Target, the BON domain-containing protein from Geodermatophilus obscurus: MSEMSTDRSPELGQYEIRLEGRLHSRWAAWFDGMSLTNESDGTTVLSGPVVDQAALHGLLQKVRDAGLPLISVAQVDPPRPMCPAPSLADPSTHTGRST

Starting antibody Fv (chains H: and L:, each numbered sequentially; target residues carry no prefix): VH: DVQLQESGPSLVKPSQTLSLTCSVTGDSVSSNDWSWIRKFPGNRLEYMGYVLKTGLTGYNPSLKSRISITRDTSKNQYYLDLNSVTTEDTATYYCANLNLEYWGQGTLVTVSA VL: DIVLTQSPATLSVTPGNSVSLSCRASQSTNLDLHWYQQKSHESPRLLIKAVSIRASGIPSRFSGSGSGTDFTLSINSVETEDFGMYFCQQEGEEADTFGGGTKLEIK

Here is the predicted structure of the unmutated complex.
């Protein structure tokens, strides 16, 4: 399912992409439109809006080209209470914790 | 381990282009990200620019109209070209990786008539 | 642009004593502030990365601390090999910024 005709309207959502290792801040220029944050645990987080599935896949190819191992790709949701699934350990979707 | 060595002229005339080479051993130039830095008389350091392993380059805005950084993977080298030099470009020039963890030995370039 | 101001410009110390070198950023900075040493006729050497992490091979007498806009390099029990220039550096998207340096010299 593609986005609407919206290169500017409904986006696919906020994404966090986590990489193993540190990227110098200059790599932010490679990842147009994404914020790059080096975390104290030694990982790099790219965060920002992704307009459609094609943009997401293009971003993932850019991640591959940077050369660090990919840890996770997550769509970030607003903070929420506990997942409703009792004892099934069912994640409440790819509901990320925060933006 | 990775070693970097600068080479090029030690004397360049004003208005000419300063061209330096960084030879890389112990790593492939295409597998890493690289920088040029210079140190002026008086111990002031200036970051000049970089090339990422993807080929993307970026330059210090103070130099952007005059600087070019390129690579040659077959020679395992990357290069600095600085156009239209003046005596204010007299400095020791260093190549280094992007994170500035390992540096070449530096080469003094004097710009003089 | 971020300006890094190092003080003092020159610090005279007797070997065996401890010193602290200051780097102040014009804007708040995160884990992207680093410290370098440069001795006469040598290339710069990374000492501390990400405010407080010693680079490989750096003696434990060197330590870094700070947050926000104020950062400190500490050298406990200065040795004669420690004399030289010390620079702080901030990562930027277009260009890194270096401080003006502190010269550590024998008293």
């Amino acid at each position: 399912m593609s986005e609407m005709s919206t290169d500017r309207s409904p986006e696919l959502g906020q994404y966090e992409i986590r990489l193993e290792g540190r990227l110098h801040s200059r790599w932010a220029a490679w990842f147009d439109g994404m914020s790059l944050t080096n975390e104290s645990d030694g990982t790099t987080v790219l965060s920002g809006p992704v307009v459609d599935q094609a943009a997401l896949h293009g971003l993932l190819q850019k991640v591959r080209d940077a050369g660090l191992p990919l840890i996770s790709v997550a769509q970030v949701d607003p903070p929420r209470p506990m997942c409703p699934a009792p004892s099934l350990a069912d994640p409440s979707t790819h509901t990320g914790r925060s933006t | 381990d990775v070693q970097l060595q600068e080479s090029g002229p030690s004397l360049v005339k004003p208005s000419q282009t300063l061209s330096l080479t960084c030879s890389v051993t112990g790593d492939s130039v295409s597998s890493n990200d690289w920088s040029w830095i210079r140190k002026f008389p008086g111990n002031r350091l200036e970051y000049m620019g970089y090339v990422l392993k993807t080929g993307l380059t970026g330059y210090n805005p103070s130099l952007k109209s005059r600087i070019s950084i390129t690579r040659d993977t077959s020679k395992n080298q990357y290069y600095l070209d600085l156009n239209s030099v003046t005596t204010e470009d007299t400095a020791t020039y260093y190549c280094a990786n992007l994170n500035l963890e390992y540096w070449g030995q530096g080469t003094l370039v004097t710009v003089s008539a | 642009d971020i300006v890094l101001t190092q003080s003092p410009a020159t610090l005279s110390v007797t070997p065996g004593n401890s010193v602290s070198l200051s780097c102040r950023a014009s804007q708040s900075t995160n884990l992207d502030l680093h410290w370098y040493q440069q001795k006469s006729h040598e290339s710069p050497r990374l000492l501390i990365k990400a405010v407080s992490i010693r680079a490989s091979g750096i003696p434990s007498r060197f330590s870094g601390s700070g947050s926000g806009t104020d950062f400190t390099l500490s050298i406990n029990s200065v040795e004669t090999e420690d004399f030289g220039m010390y620079f702080c550096q901030q990562e930027g998207e277009e260009a890194d910024t270096f401080g003006g340096g502190t010269k550590l010299e024998i008293k």

Every structure and binding outcome here was predicted, and none was measured.

## Candidate 1

H:D33N with H:L98I was less likely to bind, by the model, than the starting design, which remained the template for further mutations. In CDR-H1, H:D33 had hydrogen-bonded to W27 and rested against it, whereas asparagine only grazed it. In CDR-H3, H:I98 kept the H24 contact and added R26. Losing a carboxylate well suited to the tryptophan NH was a plausible cause, though neither mutation was tested alone.

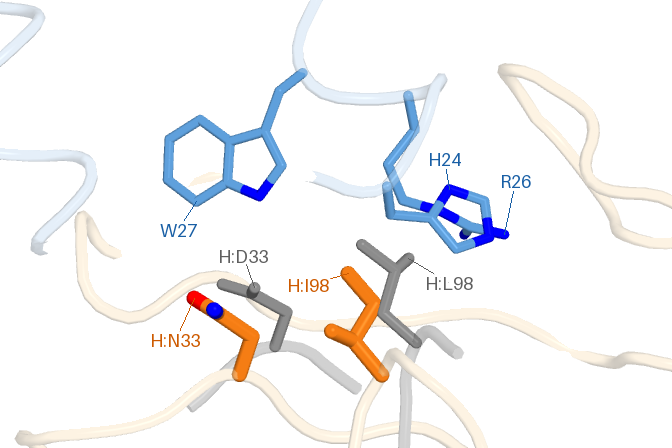
H:L98I and H:D33N beside H24, R26 and W27, with old side chains gray, new ones orange and target residues blue. In every panel, a dashed line is a polar contact in that particular model; the discussion ignores those that don't recur across predictions.

## Candidate 2

H:Y50V and L:A95E made binding more likely in the model and were carried forward. The smaller valine in CDR-H2 still lay against R26, and position L:95 in CDR-L3 only brushed that arginine before and after. L:G92 lost its backbone hydrogen bond to R26. These contacts did not explain the gain.

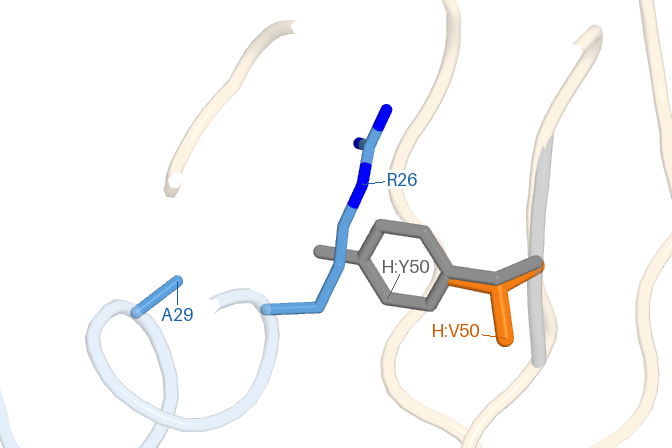
H:Y50V near R26 and A29.

## Candidate 3

With L:E91S alone, the model judged binding far less likely, and the template stood. This CDR-L3 glutamate had formed a salt bridge with R22, leaned on H24 and hydrogen-bonded to both the side chain and backbone of S25. The serine variant could not be placed reliably on the target. Serine was probably too short to span this polar patch.

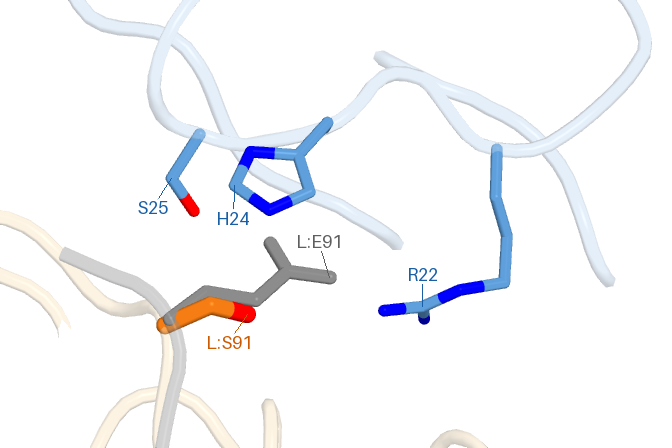
L:E91S laid onto the template's pose, with R22, H24 and S25.

## Candidate 4

H:V29I, H:L56F, H:L100Y and the reversion L:E95A gave a design more likely to bind, by the model, and it became the template. Only H:56, in CDR-H2, had substantial target contact, with phenylalanine covering A29 and W30 as leucine had. An aromatic ring may have suited that nonpolar helix surface, but the credit belonged to the whole set.

Nearby, H:T54 gained contact with D65 and L:E91 with S25, while L:E93 traded its A28 contact for a backbone hydrogen bond to R26.

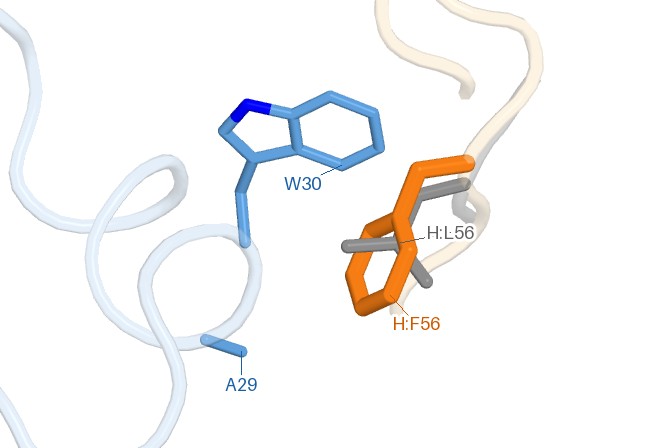
H:L56F against A29 and W30.

## Candidate 5

The CDR-H2 pair H:K53I and H:T54F came out far less likely to bind in the model and was dropped. Isoleucine stayed against W27, as lysine had. H:T54 had nestled among W27, W30 and D65, but phenylalanine met only W30 and D65, suggesting that its ring fitted poorly beside the tryptophans.

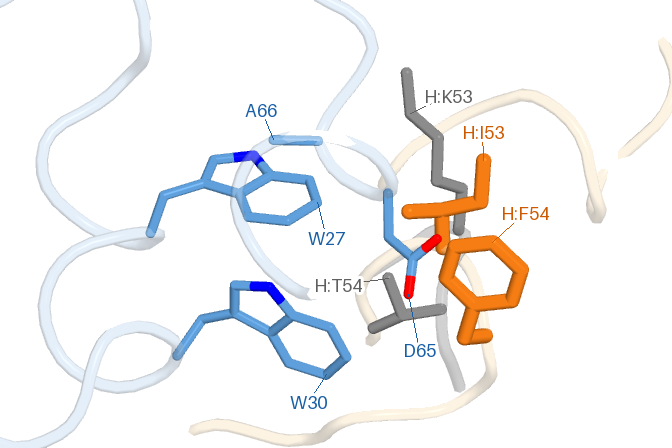
H:T54F and H:K53I with W27, W30, D65 and A66.

## Candidate 6

Combining H:K53T, H:F56L, H:L98W and L:D32L made predicted binding far less likely, so none was kept. Threonine largely gave up the lysine's W27 contact, and H:L56 reached W30 but not A29. The bulky H:W98 lay against R22 and H24 instead of H24 and R26. In CDR-L1, leucine could not reproduce the salt bridge to R22 or the hydrogen bond to N38 made by L:D32. Any of these losses could have contributed.

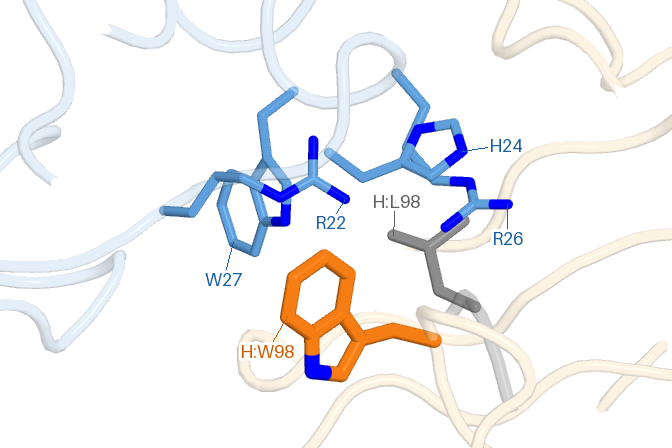
H:L98W among R22, H24, R26 and W27.

## Candidate 7

H:L98F plus L:E91A was far less likely to bind, according to the model, and was set aside. The binder shifted, with H:F98 leaving R26 to lie along R22, L23 and H24. Alanine at L:91 held none of the glutamate's contacts with R22, H24 and S25. New hydrogen bonds from H:K53 to the A66 backbone and from the L:G92 backbone to S25 evidently did not compensate.

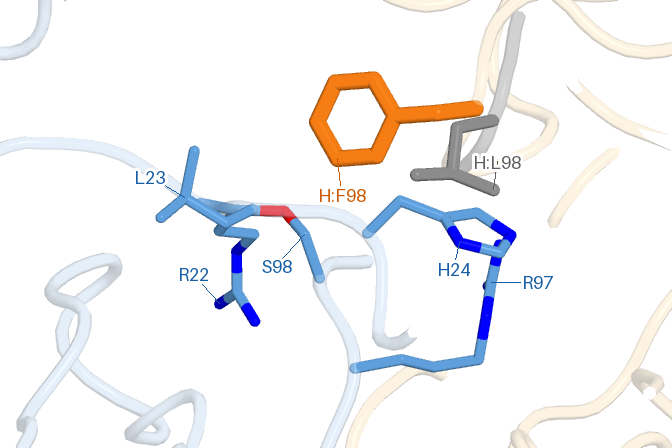
H:L98F with the old binder laid onto the new pose, showing target residues R22, L23, H24, R97 and S98.

## Candidate 8

The model rated H:D33T, H:L52V, H:L98D and L:N30D together as far less likely to bind, leaving the template unchanged. H:T33 lost the hydrogen bond to W27. H:V52 in CDR-H2 kept the leucine's contact with that ring, but H:K53 and H:T54 lost theirs as the pose moved.

H:D98 only skimmed H24 and R26, so a negative charge near the arginine apparently did not replace leucine's nonpolar contact. Position L:30 had no consistent contact either way.

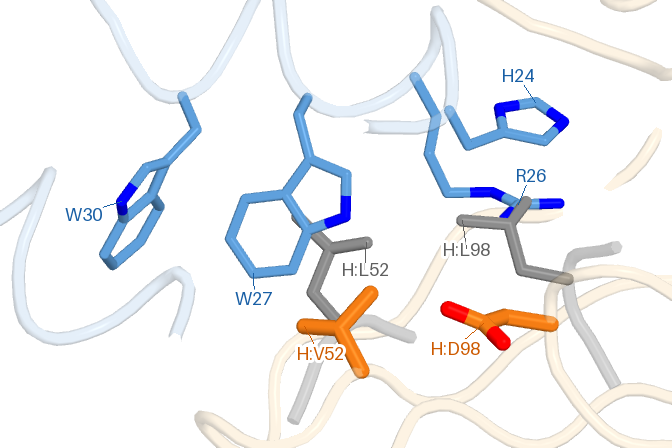
H:L98D and H:L52V with H24, R26, W27 and W30.

## Candidate 9

H:N99T with L:E91Q was about as likely to bind as the template, by the model, and was not adopted. Position H:99 in CDR-H3 stayed marginal. Glutamine at L:91 lost the R22 salt bridge but preserved the contacts with H24 and S25, including the hydrogen bonding. Set against serine and alanine, this suggested that reach and polarity mattered more here than charge.

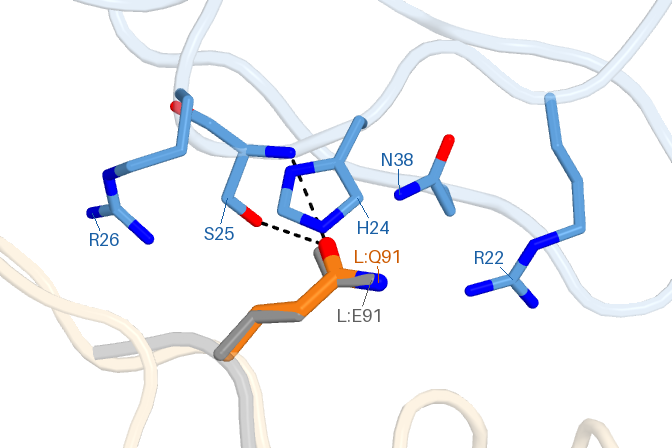
L:E91Q with R22, H24, S25, R26 and N38.

## Candidate 10

On its own, H:T54F left the design less likely to bind in the model and was discarded. Phenylalanine again kept W30 and D65 while losing W27, supporting the idea that a compact residue fitted better. The drop was smaller than in candidate 5, so H:K53I had probably added to that loss despite keeping its W27 contact.

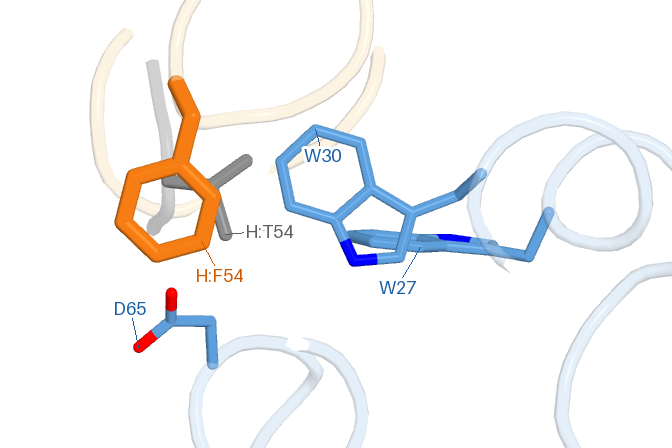
H:T54F beside W27, W30 and D65.

## Candidate 11

For L:D32N with L:E91P, binding was predicted to be far less likely, and the template was retained. No dependable complex emerged. Both original side chains had formed salt bridges with R22, and this pair removed both charges. Proline also lacked the polar group that had engaged S25 and may have distorted CDR-L3.

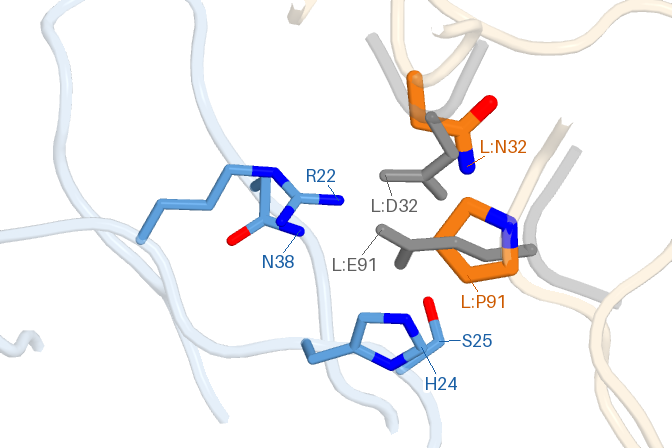
L:E91P and L:D32N laid onto the template's pose, with R22, H24, S25 and N38.

## Candidate 12

H:V50I, H:L52M, H:T54V and L:A95W lowered the modelled likelihood of binding and were not carried forward. Positions H:50 and L:95 stayed on the fringe of R26. Methionine added R26 to the leucine's W27 contact, and H:V54 matched threonine's contacts.

The losses came at unmutated residues: H:D33 let go of W27, and framework residue H:Y47 of R26. These may have outweighed new contacts between H:K53 and A66.

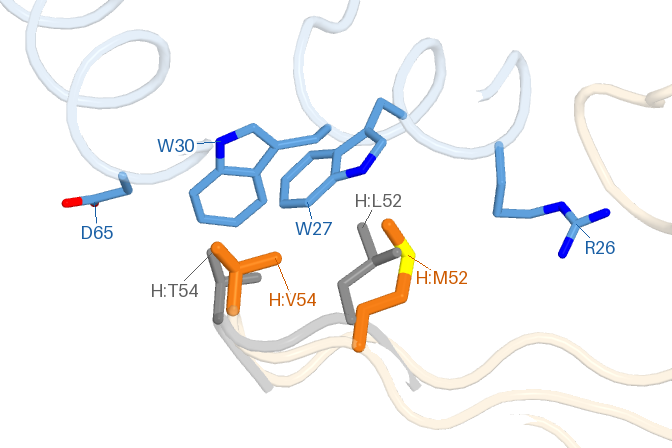
H:T54V and H:L52M with R26, W27, W30 and D65.

## Candidate 13

A design carrying H:L52F, H:L98I, L:D32F and L:D96F was far less likely to bind, by the model, and went no further. Its position on the target was uncertain. In the template, L:D32 had paired with R22 and bonded to N38, while L:D96 in CDR-L3 had paired with R26 and bonded to H24. Phenylalanines could not supply those polar interactions, although the heavy-chain mutations beside W27 and H24 may also have hurt.

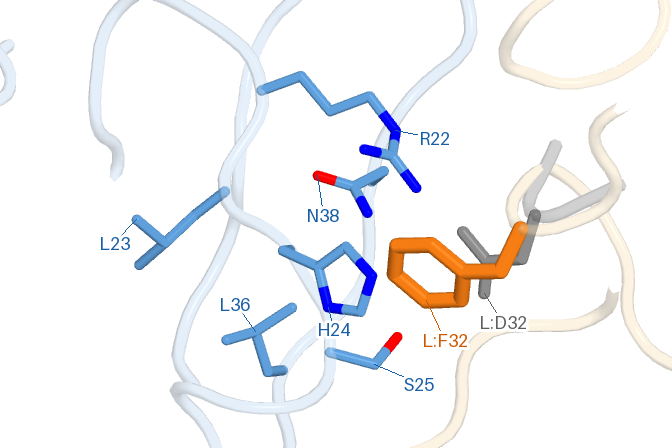
L:D32F laid onto the template's pose, with R22, L23, H24, S25, L36 and N38.

## Candidate 14

H:L52I and L:A95Y left the predicted chance of binding about the same, so the template stayed. Isoleucine kept the W27 contact and added W30, while tyrosine, like alanine, hardly reached R26. The salt bridge between L:D32 and R22 disappeared without an evident net cost.

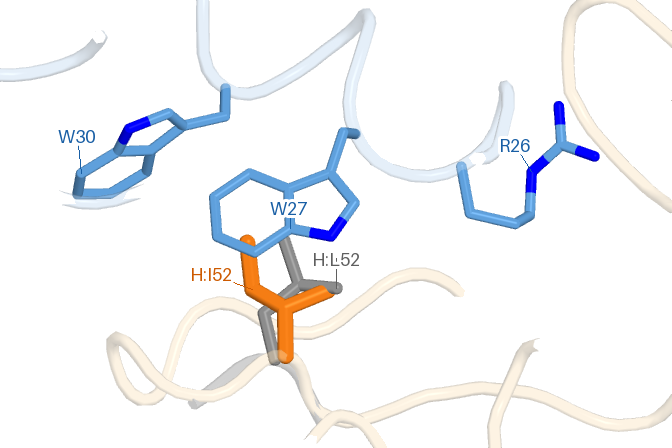
H:L52I near R26, W27 and W30.

## Candidate 15

The single reversion H:V50Y was more likely to bind, by the model, and became the template. Valine had only brushed R26 in this background, whereas tyrosine lay against it and hydrogen-bonded to its backbone. That added reach probably explained the gain, which came despite losing the salt bridge between L:D32 and R22.

Candidate 2 had improved while removing this tyrosine, but it also carried L:A95E, and the tyrosine had lacked this hydrogen bond in the starting design. Its value seemed to depend on its surroundings.

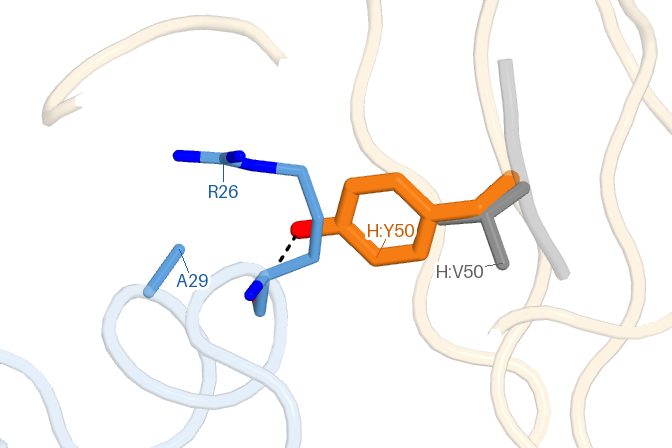
H:V50Y beside R26 and A29.

## Candidate 16

Together, H:Y50W, H:T54S, L:L31T and L:G92L made binding far less likely in the model, and the template held. No trustworthy binding geometry was found. The mutations removed the tyrosine hydroxyl at R26, trimmed H:54 beside W27 and W30, and shortened the CDR-L1 leucine that had touched S40. They also added bulk at L:G92, whose backbone had bonded to R26. Their effects could not be separated.

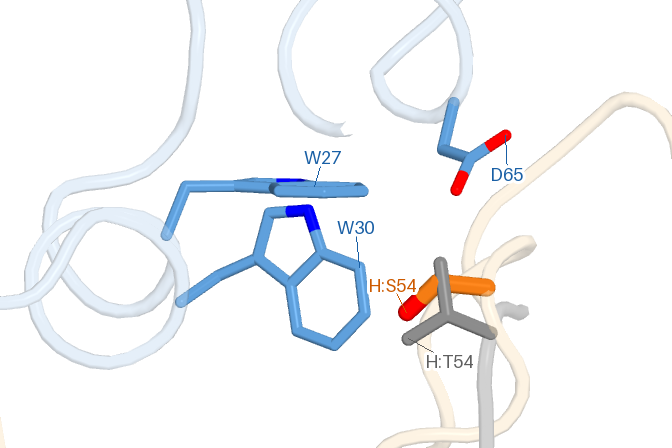
H:T54S with W27, W30 and D65.

## Candidate 17

H:Y50F with L:D96H was far less likely to bind, as modelled, and was not kept. Phenylalanine stayed against R26 but had no hydroxyl for its backbone. Histidine touched and hydrogen-bonded to R26, yet lost the aspartate's salt bridge and its bond to H24. L:E91 also lost its links to R22 and the S25 backbone. Weakening the hold on R26 from both chains probably outweighed gains such as the restored pairing of L:D32 with R22.

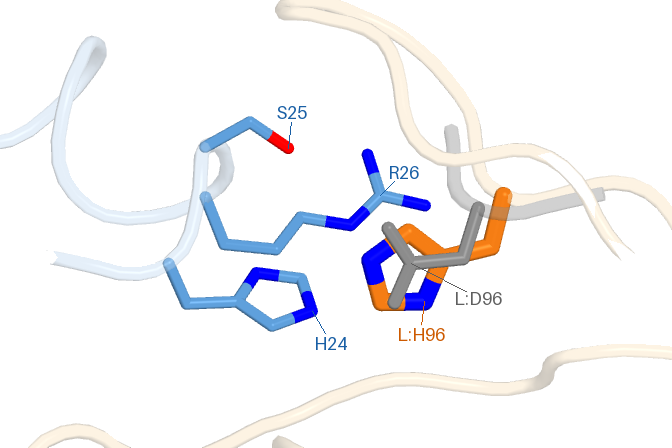
L:D96H with H24, S25 and R26.

## What the predictions favored

Candidate 15 was the best overall, with a confidently predicted interface, and was far more likely to bind than the start, by the model. It differed from the start only by H:V29I, H:L56F and H:L100Y.

Final sequence: VH: DVQLQESGPSLVKPSQTLSLTCSVTGDSISSNDWSWIRKFPGNRLEYMGYVLKTGFTGYNPSLKSRISITRDTSKNQYYLDLNSVTTEDTATYYCANLNYEYWGQGTLVTVSA VL: DIVLTQSPATLSVTPGNSVSLSCRASQSTNLDLHWYQQKSHESPRLLIKAVSIRASGIPSRFSGSGSGTDFTLSINSVETEDFGMYFCQQEGEEADTFGGGTKLEIK

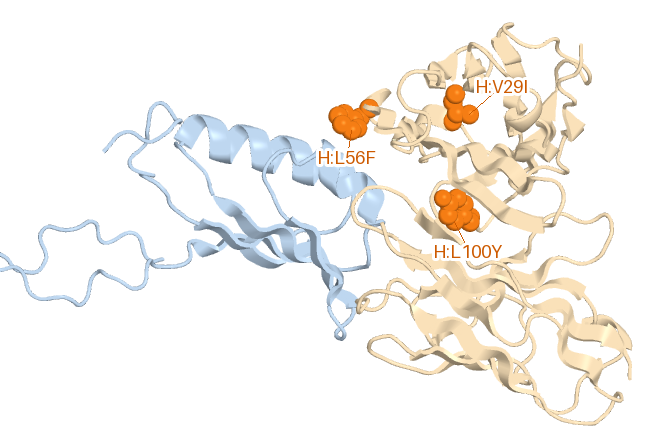
The whole final complex, with the target pale blue, the binder pale orange and side chains that differ from the start as orange spheres.

Around R22 to R26, the predictions favored polar partners with enough reach. L:91 did best with glutamate, or apparently glutamine, bonding to S25. R26 was enclosed by an aspartate at L:96, tyrosines at H:47 and H:50, and the backbones of L:G92 and L:E93, with a leucine at H:98 bridging to H24.

Along W27, A29 and W30, they favored close nonpolar contact: leucine or isoleucine at H:52, lysine at H:53, a compact threonine at H:54 and phenylalanine at H:56, plus H:D33 to hydrogen-bond to W27.

The clearest things to avoid were a very short side chain at L:91 and a bulky ring at H:54. Every design that replaced H:D33, H:K53, H:L98, L:D32 or L:D96 also fared worse, though always alongside other mutations.